The site on this AlpA family phage regulatory protein from Acetobacter posed a mixed chemical problem. Lysines and arginines lay among aromatic and aliphatic side chains, spread over helices, short strands and loops, so an antibody had to accommodate positive charge and nonpolar surface together. Every structure and outcome here is a computed prediction, not an experimental measurement.

Target sequence: MLKITPPPPSVGQFLTATEVTQRLKVGKSTLYRKIRNEGFPKPIQMGLRCARWSEEAISNWLEEQKGKVAA

Starting antibody Fv: VH: QVQLQQSGAELVKPGASVKLSCTPSGFTYTNYVTQWVKQRPEQGLEWIGRIYPGDGSTKYDPKFQGKATITADTSSNTAYLQLSSLTSEDTAVYYCASLPLGPPYPPSDFYWGQGTTVTVSS VL: DIEMTQSPSSLGVSVGEKVTMSCKSSQNLYYEEEDQDMLAWYQQKPGQSPKLLIYWAEVQASGVPDRFTGTGSGTDFTLTISSVKAEDLAVYYCQQTYSDVFTFGAGTKLELK

Numbering runs sequentially along each chain. Antibody residues carry HC or LC for the heavy or light chain, and residues without a prefix are the target's.

In the starting model, HC Val33, HC Arg50 and HC Leu101 gathered around Leu48, while CDR-H3 reached Lys42 and Pro43. CDR-L1 formed salt bridges with Lys28 and Arg52, CDR-L2 lay against Tyr32, and the CDR-L3 backbone hydrogen-bonded to Arg49. A script chose the mutations, applying each set to the running best.

## Trial 1: CDR-H3, L1 and L3

HC P103H replaced a proline resting on Pro43, LC M38F a methionine against Arg49, and LC Y98A a tyrosine whose backbone bonded to Arg49. Predicted affinity rose, and all three were carried forward. In a shifted pose, HC His103 packed on Tyr32, LC Phe38 lay against Arg49, and LC Ala98 kept the backbone bond. An aromatic face generally suits arginine's flat guanidinium group, although no single mutation could be credited.

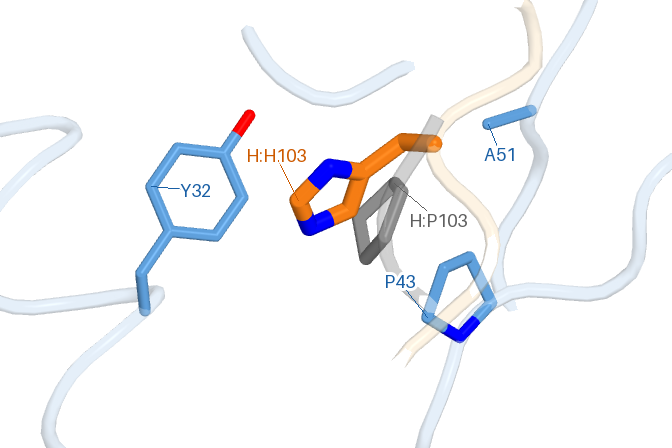
HC P103H near target Tyr32, Pro43 and Ala51, with the old side chain gray, the new one orange and the target's residues blue. These views use one predicted model apiece and draw its polar contacts as dashes; only those that persist from model to model count as bonds in the text.

## Trial 2: LC 31 and 98

LC Y31D and LC A98D put aspartates near Arg49, which the tyrosine had packed on and hydrogen-bonded, and the alanine had held by its backbone. Predicted affinity was essentially unchanged, and neither was kept. LC Asp31 lost touch with the target, while LC Asp98 preserved the backbone bond. Neither formed a salt bridge, but new packing by LC Glu34 and LC Trp56 may have offset the missing ring.

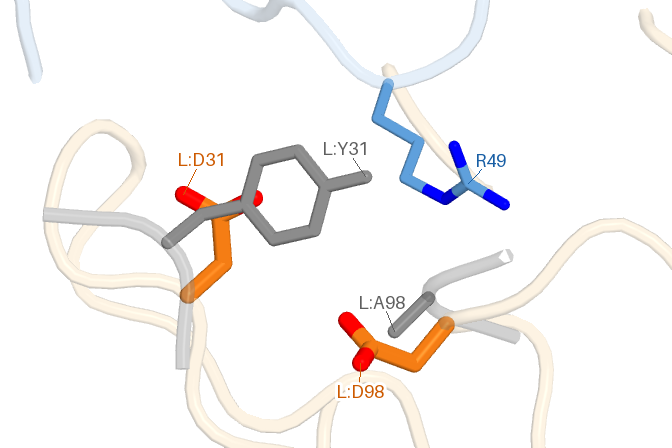
LC Y31D and LC A98D beside target Arg49.

## Trial 3: HC 29 and 33

HC Y29S changed a residue with no steady target contact, and HC V33I enlarged one touching Leu48. The pair was computed to be about neutral, so the running best stood. HC Ile33 still met Leu48, and as the pose moved, CDR-L1 gained contacts while CDR-H2 lost some. The extra carbon apparently offered little.

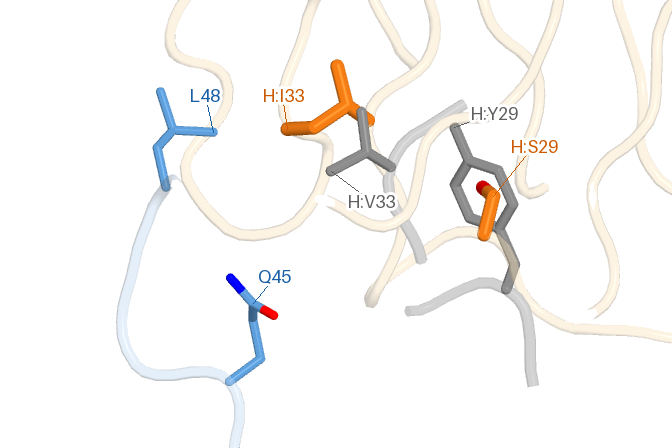
HC V33I and HC Y29S, with target Gln45 and Leu48.

## Trial 4: HC 34 and 105

HC T34M altered a position away from the target, while HC Y105F removed the hydroxyl from a ring lying on Ile35, Arg36 and Lys42. Together they were predicted to stabilize the complex, and both were retained. In the shifted pose, HC Phe105 also reached Tyr32 and Pro43, and HC His103 bonded to the Pro43 backbone. The less polar ring may have settled better there, though an indirect effect of the methionine was also possible.

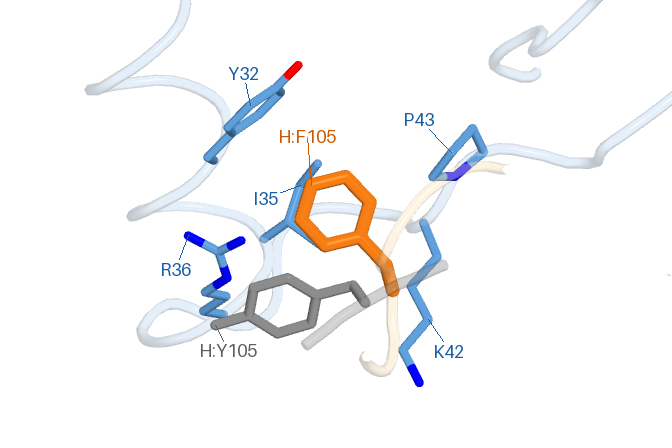
HC Y105F among target Tyr32, Ile35, Arg36, Lys42 and Pro43.

## Trial 5: CDR-H3, L1 and L2

HC P106G replaced a proline grazing Lys42, and LC V59A trimmed a valine by then out of steady contact. LC E33K reversed a charge that paired with Arg52, at a residue also touching Thr16, Ala17 and Thr18. The result was a predicted gain, and all three joined the running best.

LC Lys33 only brushed Thr16, and HC Gly106 stayed marginal. However, the pose moved so that LC Ala59 met Tyr32, LC Trp56 packed on Ala51 and Trp53, and LC Asp35 paired with Lys28. That reseating probably outweighed the lost salt bridge and the hydrogen bonds surrendered by HC His103.

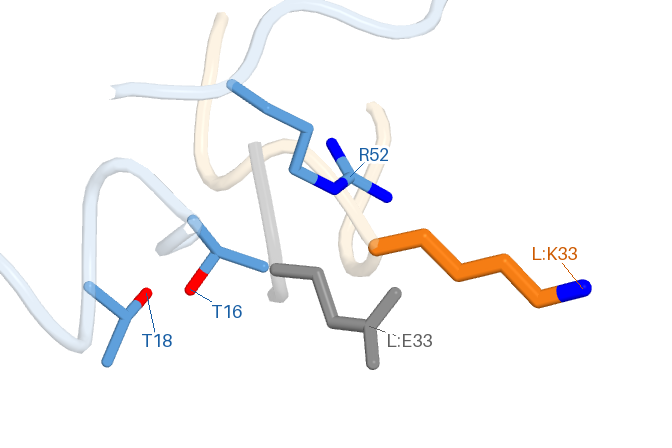
LC E33K with target Thr16, Thr18 and Arg52.

## Trial 6: HC 106, LC 38 and LC 59

HC G106A added a methyl near Lys42, LC F38S removed the ring against Arg49, and LC A59Q lengthened the residue on Tyr32. Predicted affinity fell sharply, and the set was discarded. No reliable pose emerged. Losing the ring was a plausible cause, but either of the other changes could have contributed.

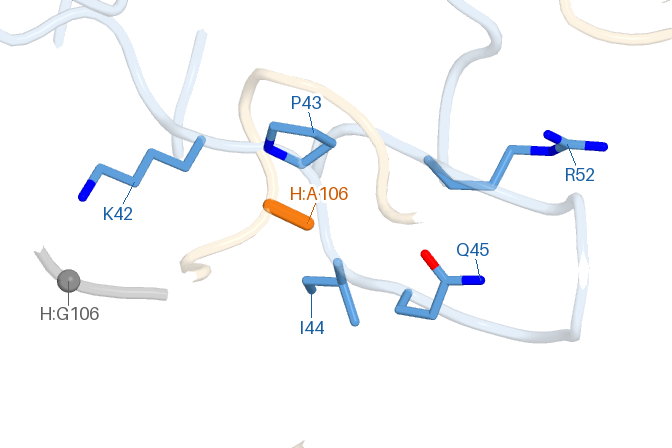
HC G106A overlaid on the earlier pose, near target Lys42, Pro43, Ile44, Gln45 and Arg52.

## Trial 7: HC 50 and 106

HC R50T shortened an arginine that only skimmed Leu48, and HC G106R replaced the glycine near Lys42. The pair was predicted to destabilize the complex severely and was dropped. The antibody could not be placed with confidence. Arginine beside Lys42 might have brought repulsion and crowding, or HC Arg50 might have supported the neighboring loops.

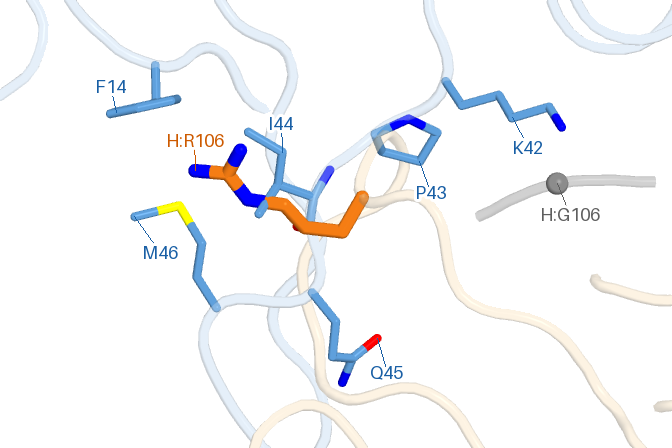
HC G106R overlaid on the earlier pose, with target Phe14 and Lys42 through Met46.

## Trial 8: LC 36, 98 and 99

LC Q36L removed an amide hydrogen-bonded to Tyr32. LC A98D changed a residue now barely reaching Arg49, and LC S99Y one whose backbone bonded to it. A large predicted loss followed, and none was kept. The binding geometry was uncertain. Since the aspartate had been tolerated in trial 2, suspicion fell more on leucine's inability to make the side-chain bond, or on the tyrosine's bulk.

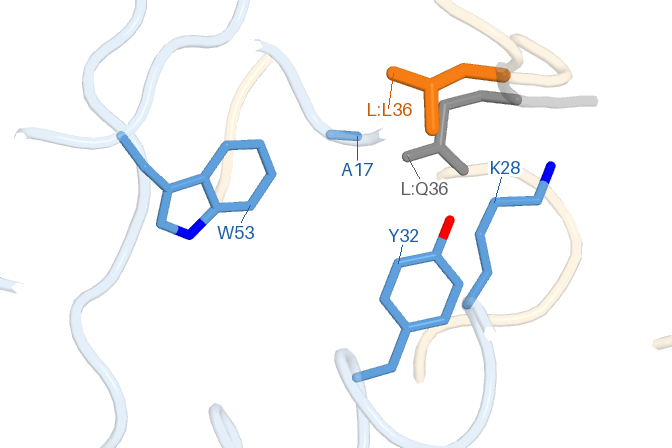
LC Q36L with target Ala17, Lys28, Tyr32 and Trp53.

## Trial 9: LC 38 and 56

LC F38E swapped the ring on Arg49 for an acid, and LC W56H shrank the tryptophan spanning Tyr32, Ala51 and Trp53. This was expected to reduce affinity greatly, leaving the running best in place. LC Glu38 scarcely reached Arg49, LC His56 only grazed Tyr32, and neighboring packing loosened as the pose shifted. Complementary charge apparently could not make up for the aromatic surface lost at both positions.

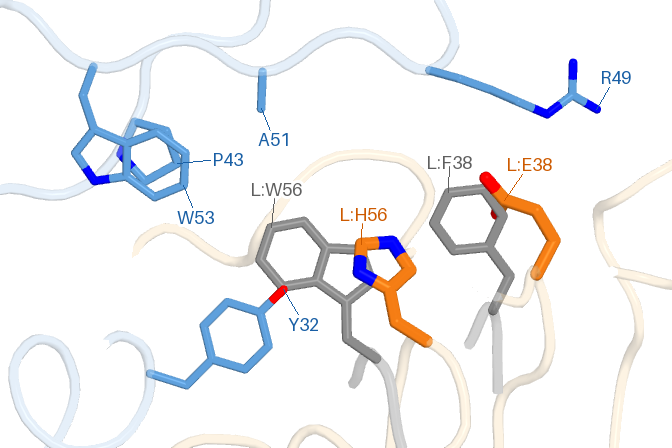
LC W56H and LC F38E with target Tyr32, Pro43, Arg49, Ala51 and Trp53.

## Trial 10: HC 101 and LC 35

HC L101I rebranched the leucine on Leu48. LC D35P replaced an aspartate that bonded to Thr18 and held Lys28 through both charge and backbone. The combination was computed to be strongly unfavorable and was set aside. No dependable pose remained. Proline lacks both a carboxylate and a backbone NH, making it the likelier cause, though the isoleucine was not tested alone.

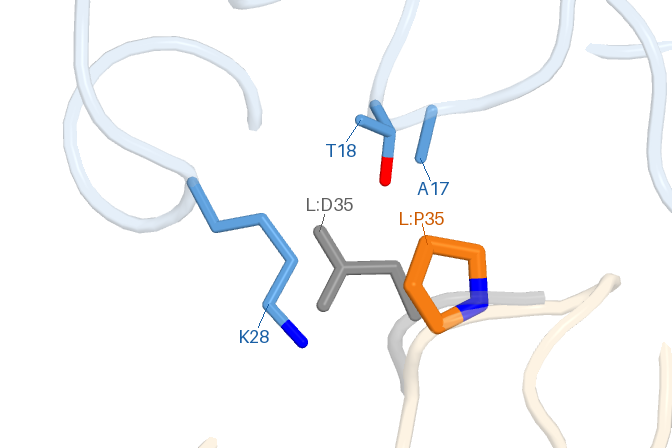
LC D35P beside target Ala17, Thr18 and Lys28.

## Trial 11: LC 33 and 99

LC K33R exchanged the lysine brushing Thr16, and LC S99I replaced the serine whose backbone bonded to Arg49. Predicted affinity fell, and both were rejected. LC Arg33 came close to Arg52, suggesting a repulsion that the lysine had avoided. LC Ile99 lost target contact, although the LC Ala98 backbone picked up a bond to Arg49.

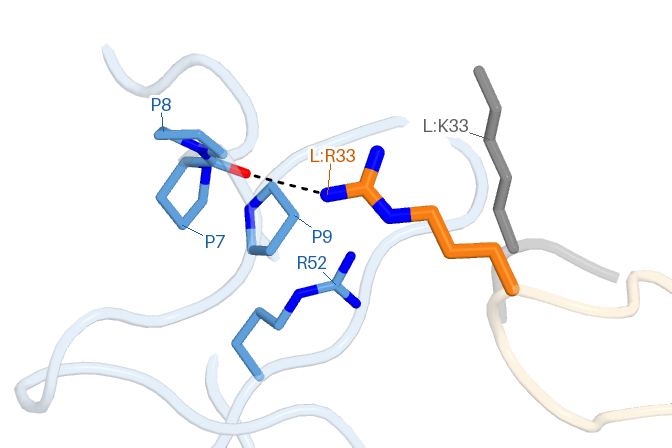
LC K33R with target Pro7, Pro8, Pro9 and Arg52, the old binder overlaid on the new pose.

## Trial 12: LC 36 and 98

LC Q36E charged the glutamine bonded to Tyr32, and LC A98Y restored the original tyrosine at the edge of Arg49. The predicted loss was large, so neither was adopted. Yet LC Glu36 kept the Tyr32 bond and added a salt bridge to Lys28, while LC Tyr98 made a backbone bond to Arg49. LC Trp56 did lose Trp53, and LC Glu58 lost Tyr32, but the contacts did not explain so steep a drop.

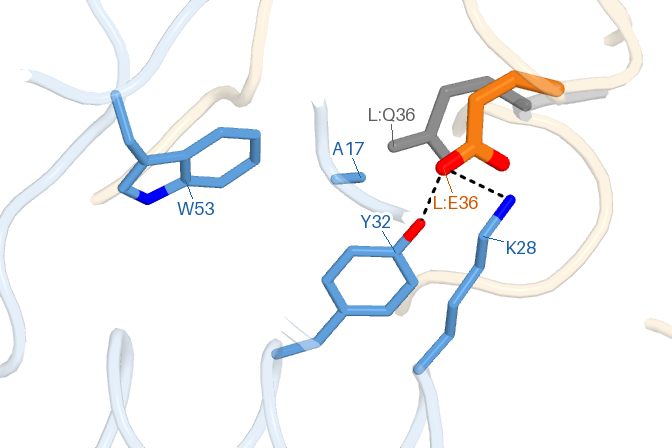
LC Q36E among target Ala17, Lys28, Tyr32 and Trp53.

## Trial 13: HC 52 and 101

HC Y52R and HC L101K put positive charges in place of side chains packed on Gly47 and Leu48, respectively. They were predicted to destabilize the complex greatly and were not retained. With no trustworthy pose, the reason could only be inferred: charged groups suit a nonpolar patch poorly, especially on an already basic target.

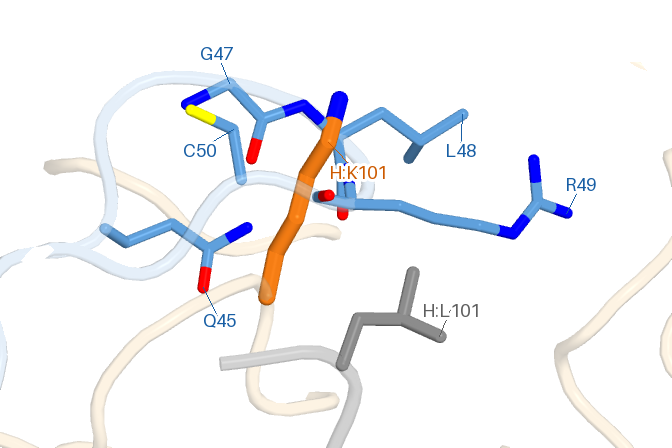
HC L101K overlaid on the earlier pose, near target Gln45, Gly47, Leu48, Arg49 and Cys50.

## Trial 14: HC 54 and 55

HC G54K and HC D55S changed neighboring CDR-H2 residues, neither in steady contact with the target. The pair was expected to enhance affinity and entered the running best. Both remained off the interface, but the pose shifted. HC Leu101 now packed on Gln45 and Gly47, and HC Gly102 made a backbone-to-backbone bond with Gln45, while HC Val33 and LC Ser99 lost their contacts. Any benefit was presumably indirect, perhaps through loop conformation.

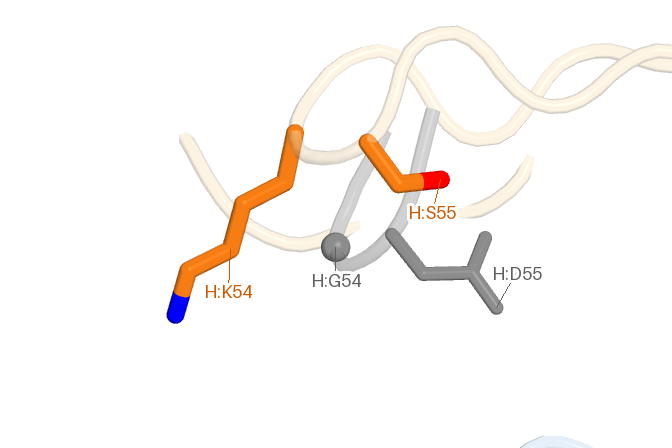
HC G54K and HC D55S, the old binder overlaid on the new pose, with no target residue close enough to draw.

## Trial 15: CDR-H3, L1 and L3

HC L101K replaced the leucine on Gln45 and Gly47, LC F38Y added a hydroxyl to the ring on Arg49, and LC F102L removed a ring from Leu48. Predicted affinity dropped steeply, and the running best was unchanged. LC Tyr38 still packed on Arg49, but HC Lys101 and LC Leu102 both lost their hold on the target. Weaker packing around Gly47 and Leu48 was the likeliest explanation.

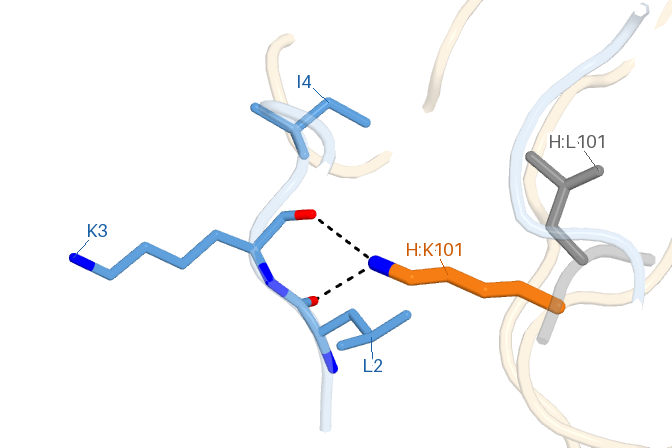
HC L101K with target Leu2, Lys3 and Ile4, the old binder overlaid on the new pose.

## Trial 16: HC 110 and LC 97

HC F110Q changed a residue without steady target contact, and LC T97S removed a methyl from one whose backbone bonded to Arg49. The pair was computed to be favorable, and both were kept. LC Ser97 preserved the bond, and HC Gln110 stayed off the target. Elsewhere, HC Val33 and HC Tyr52 closed on Leu48 and HC Pro107 met Gln45, suggesting that the loops had settled more snugly.

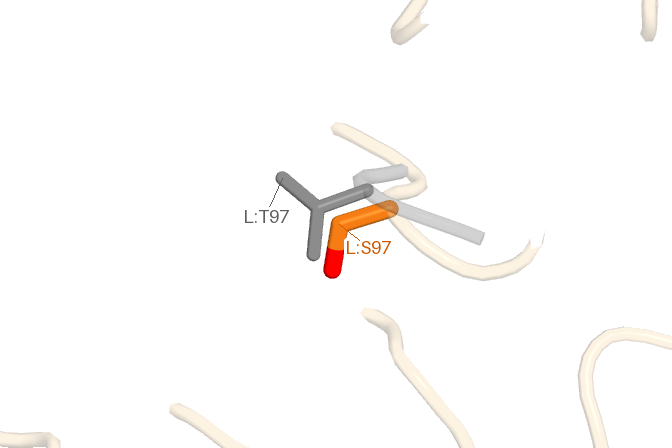
LC T97S, with no target residue close enough to draw.

## Trial 17: LC 31 and 38

LC Y31S and LC F38L removed two rings that packed on Arg49. The outcome was a large predicted loss, and neither was carried forward. No credible pose was found. LC Tyr31 had been replaceable in trial 2, which pointed toward LC Phe38, or toward the cost of losing both rings together.

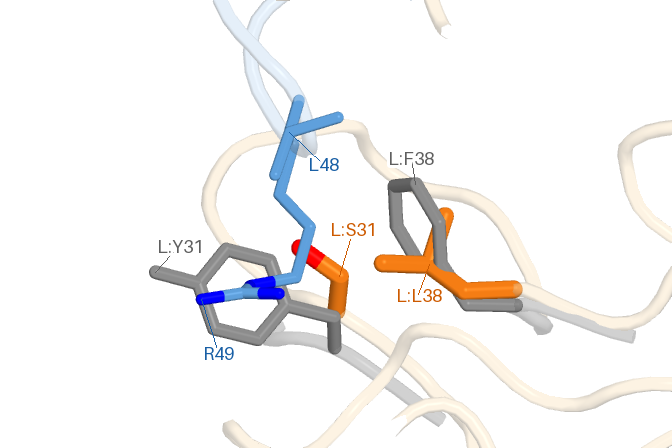
LC F38L and LC Y31S overlaid on the earlier pose, beside target Leu48 and Arg49.

## What the target wants

The best design came from trial 16, with a confidently modelled interface and predicted affinity far above the start. It carried HC T34M, G54K, D55S, P103H, Y105F, P106G and F110Q, together with LC E33K, M38F, V59A, T97S and Y98A.

Final sequence: VH: QVQLQQSGAELVKPGASVKLSCTPSGFTYTNYVMQWVKQRPEQGLEWIGRIYPKSGSTKYDPKFQGKATITADTSSNTAYLQLSSLTSEDTAVYYCASLPLGHPFGPSDQYWGQGTTVTVSS VL: DIEMTQSPSSLGVSVGEKVTMSCKSSQNLYYEKEDQDFLAWYQQKPGQSPKLLIYWAEAQASGVPDRFTGTGSGTDFTLTISSVKAEDLAVYYCQQSASDVFTFGAGTKLELK

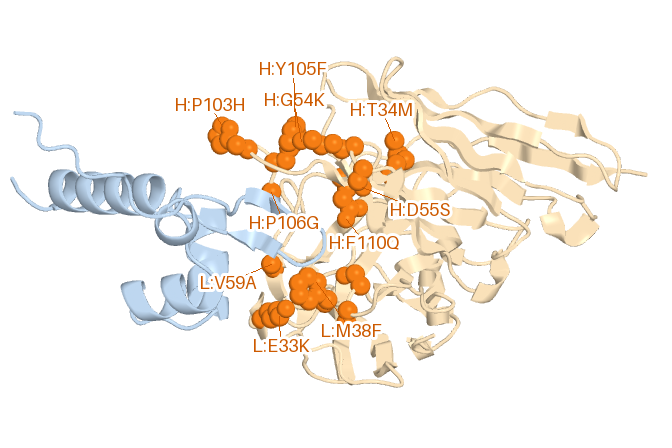
The final complex, with the target pale blue, the binder pale orange and side chains that differ from the start as orange spheres.

Because mutations always came in groups, preferences at single positions remain inferences. The predictions favor aromatic packing on Arg49, particularly from LC Phe38, backed by main-chain bonds from small residues at LC 97 and 99. They favor a broad ring at LC 56 across Tyr32, Pro43, Ala51 and Trp53, with a small LC 59 and a neutral hydrogen-bonding LC Gln36 nearby. Around Gly47 and Leu48 they favor uncharged packing from HC Val33, HC Tyr52, HC Leu101 and LC Phe102. Alongside, CDR-H3, with glycine at HC 106, bonded to the Gln45 backbone through HC Gly102 and HC Phe105.

Acids suited particular places in the final model: LC Asp35 at Lys28, LC Glu34 at Arg52, LC Asp100 at Arg49, LC Asp66 at Arg36 and HC Asp109 at Lys42. Adding more brought no predicted gain. The predictions argue against trading the central rings for charge or smaller side chains, putting proline at LC 35, and placing positive charge against the Leu48 patch or close to Lys42 or Arg52.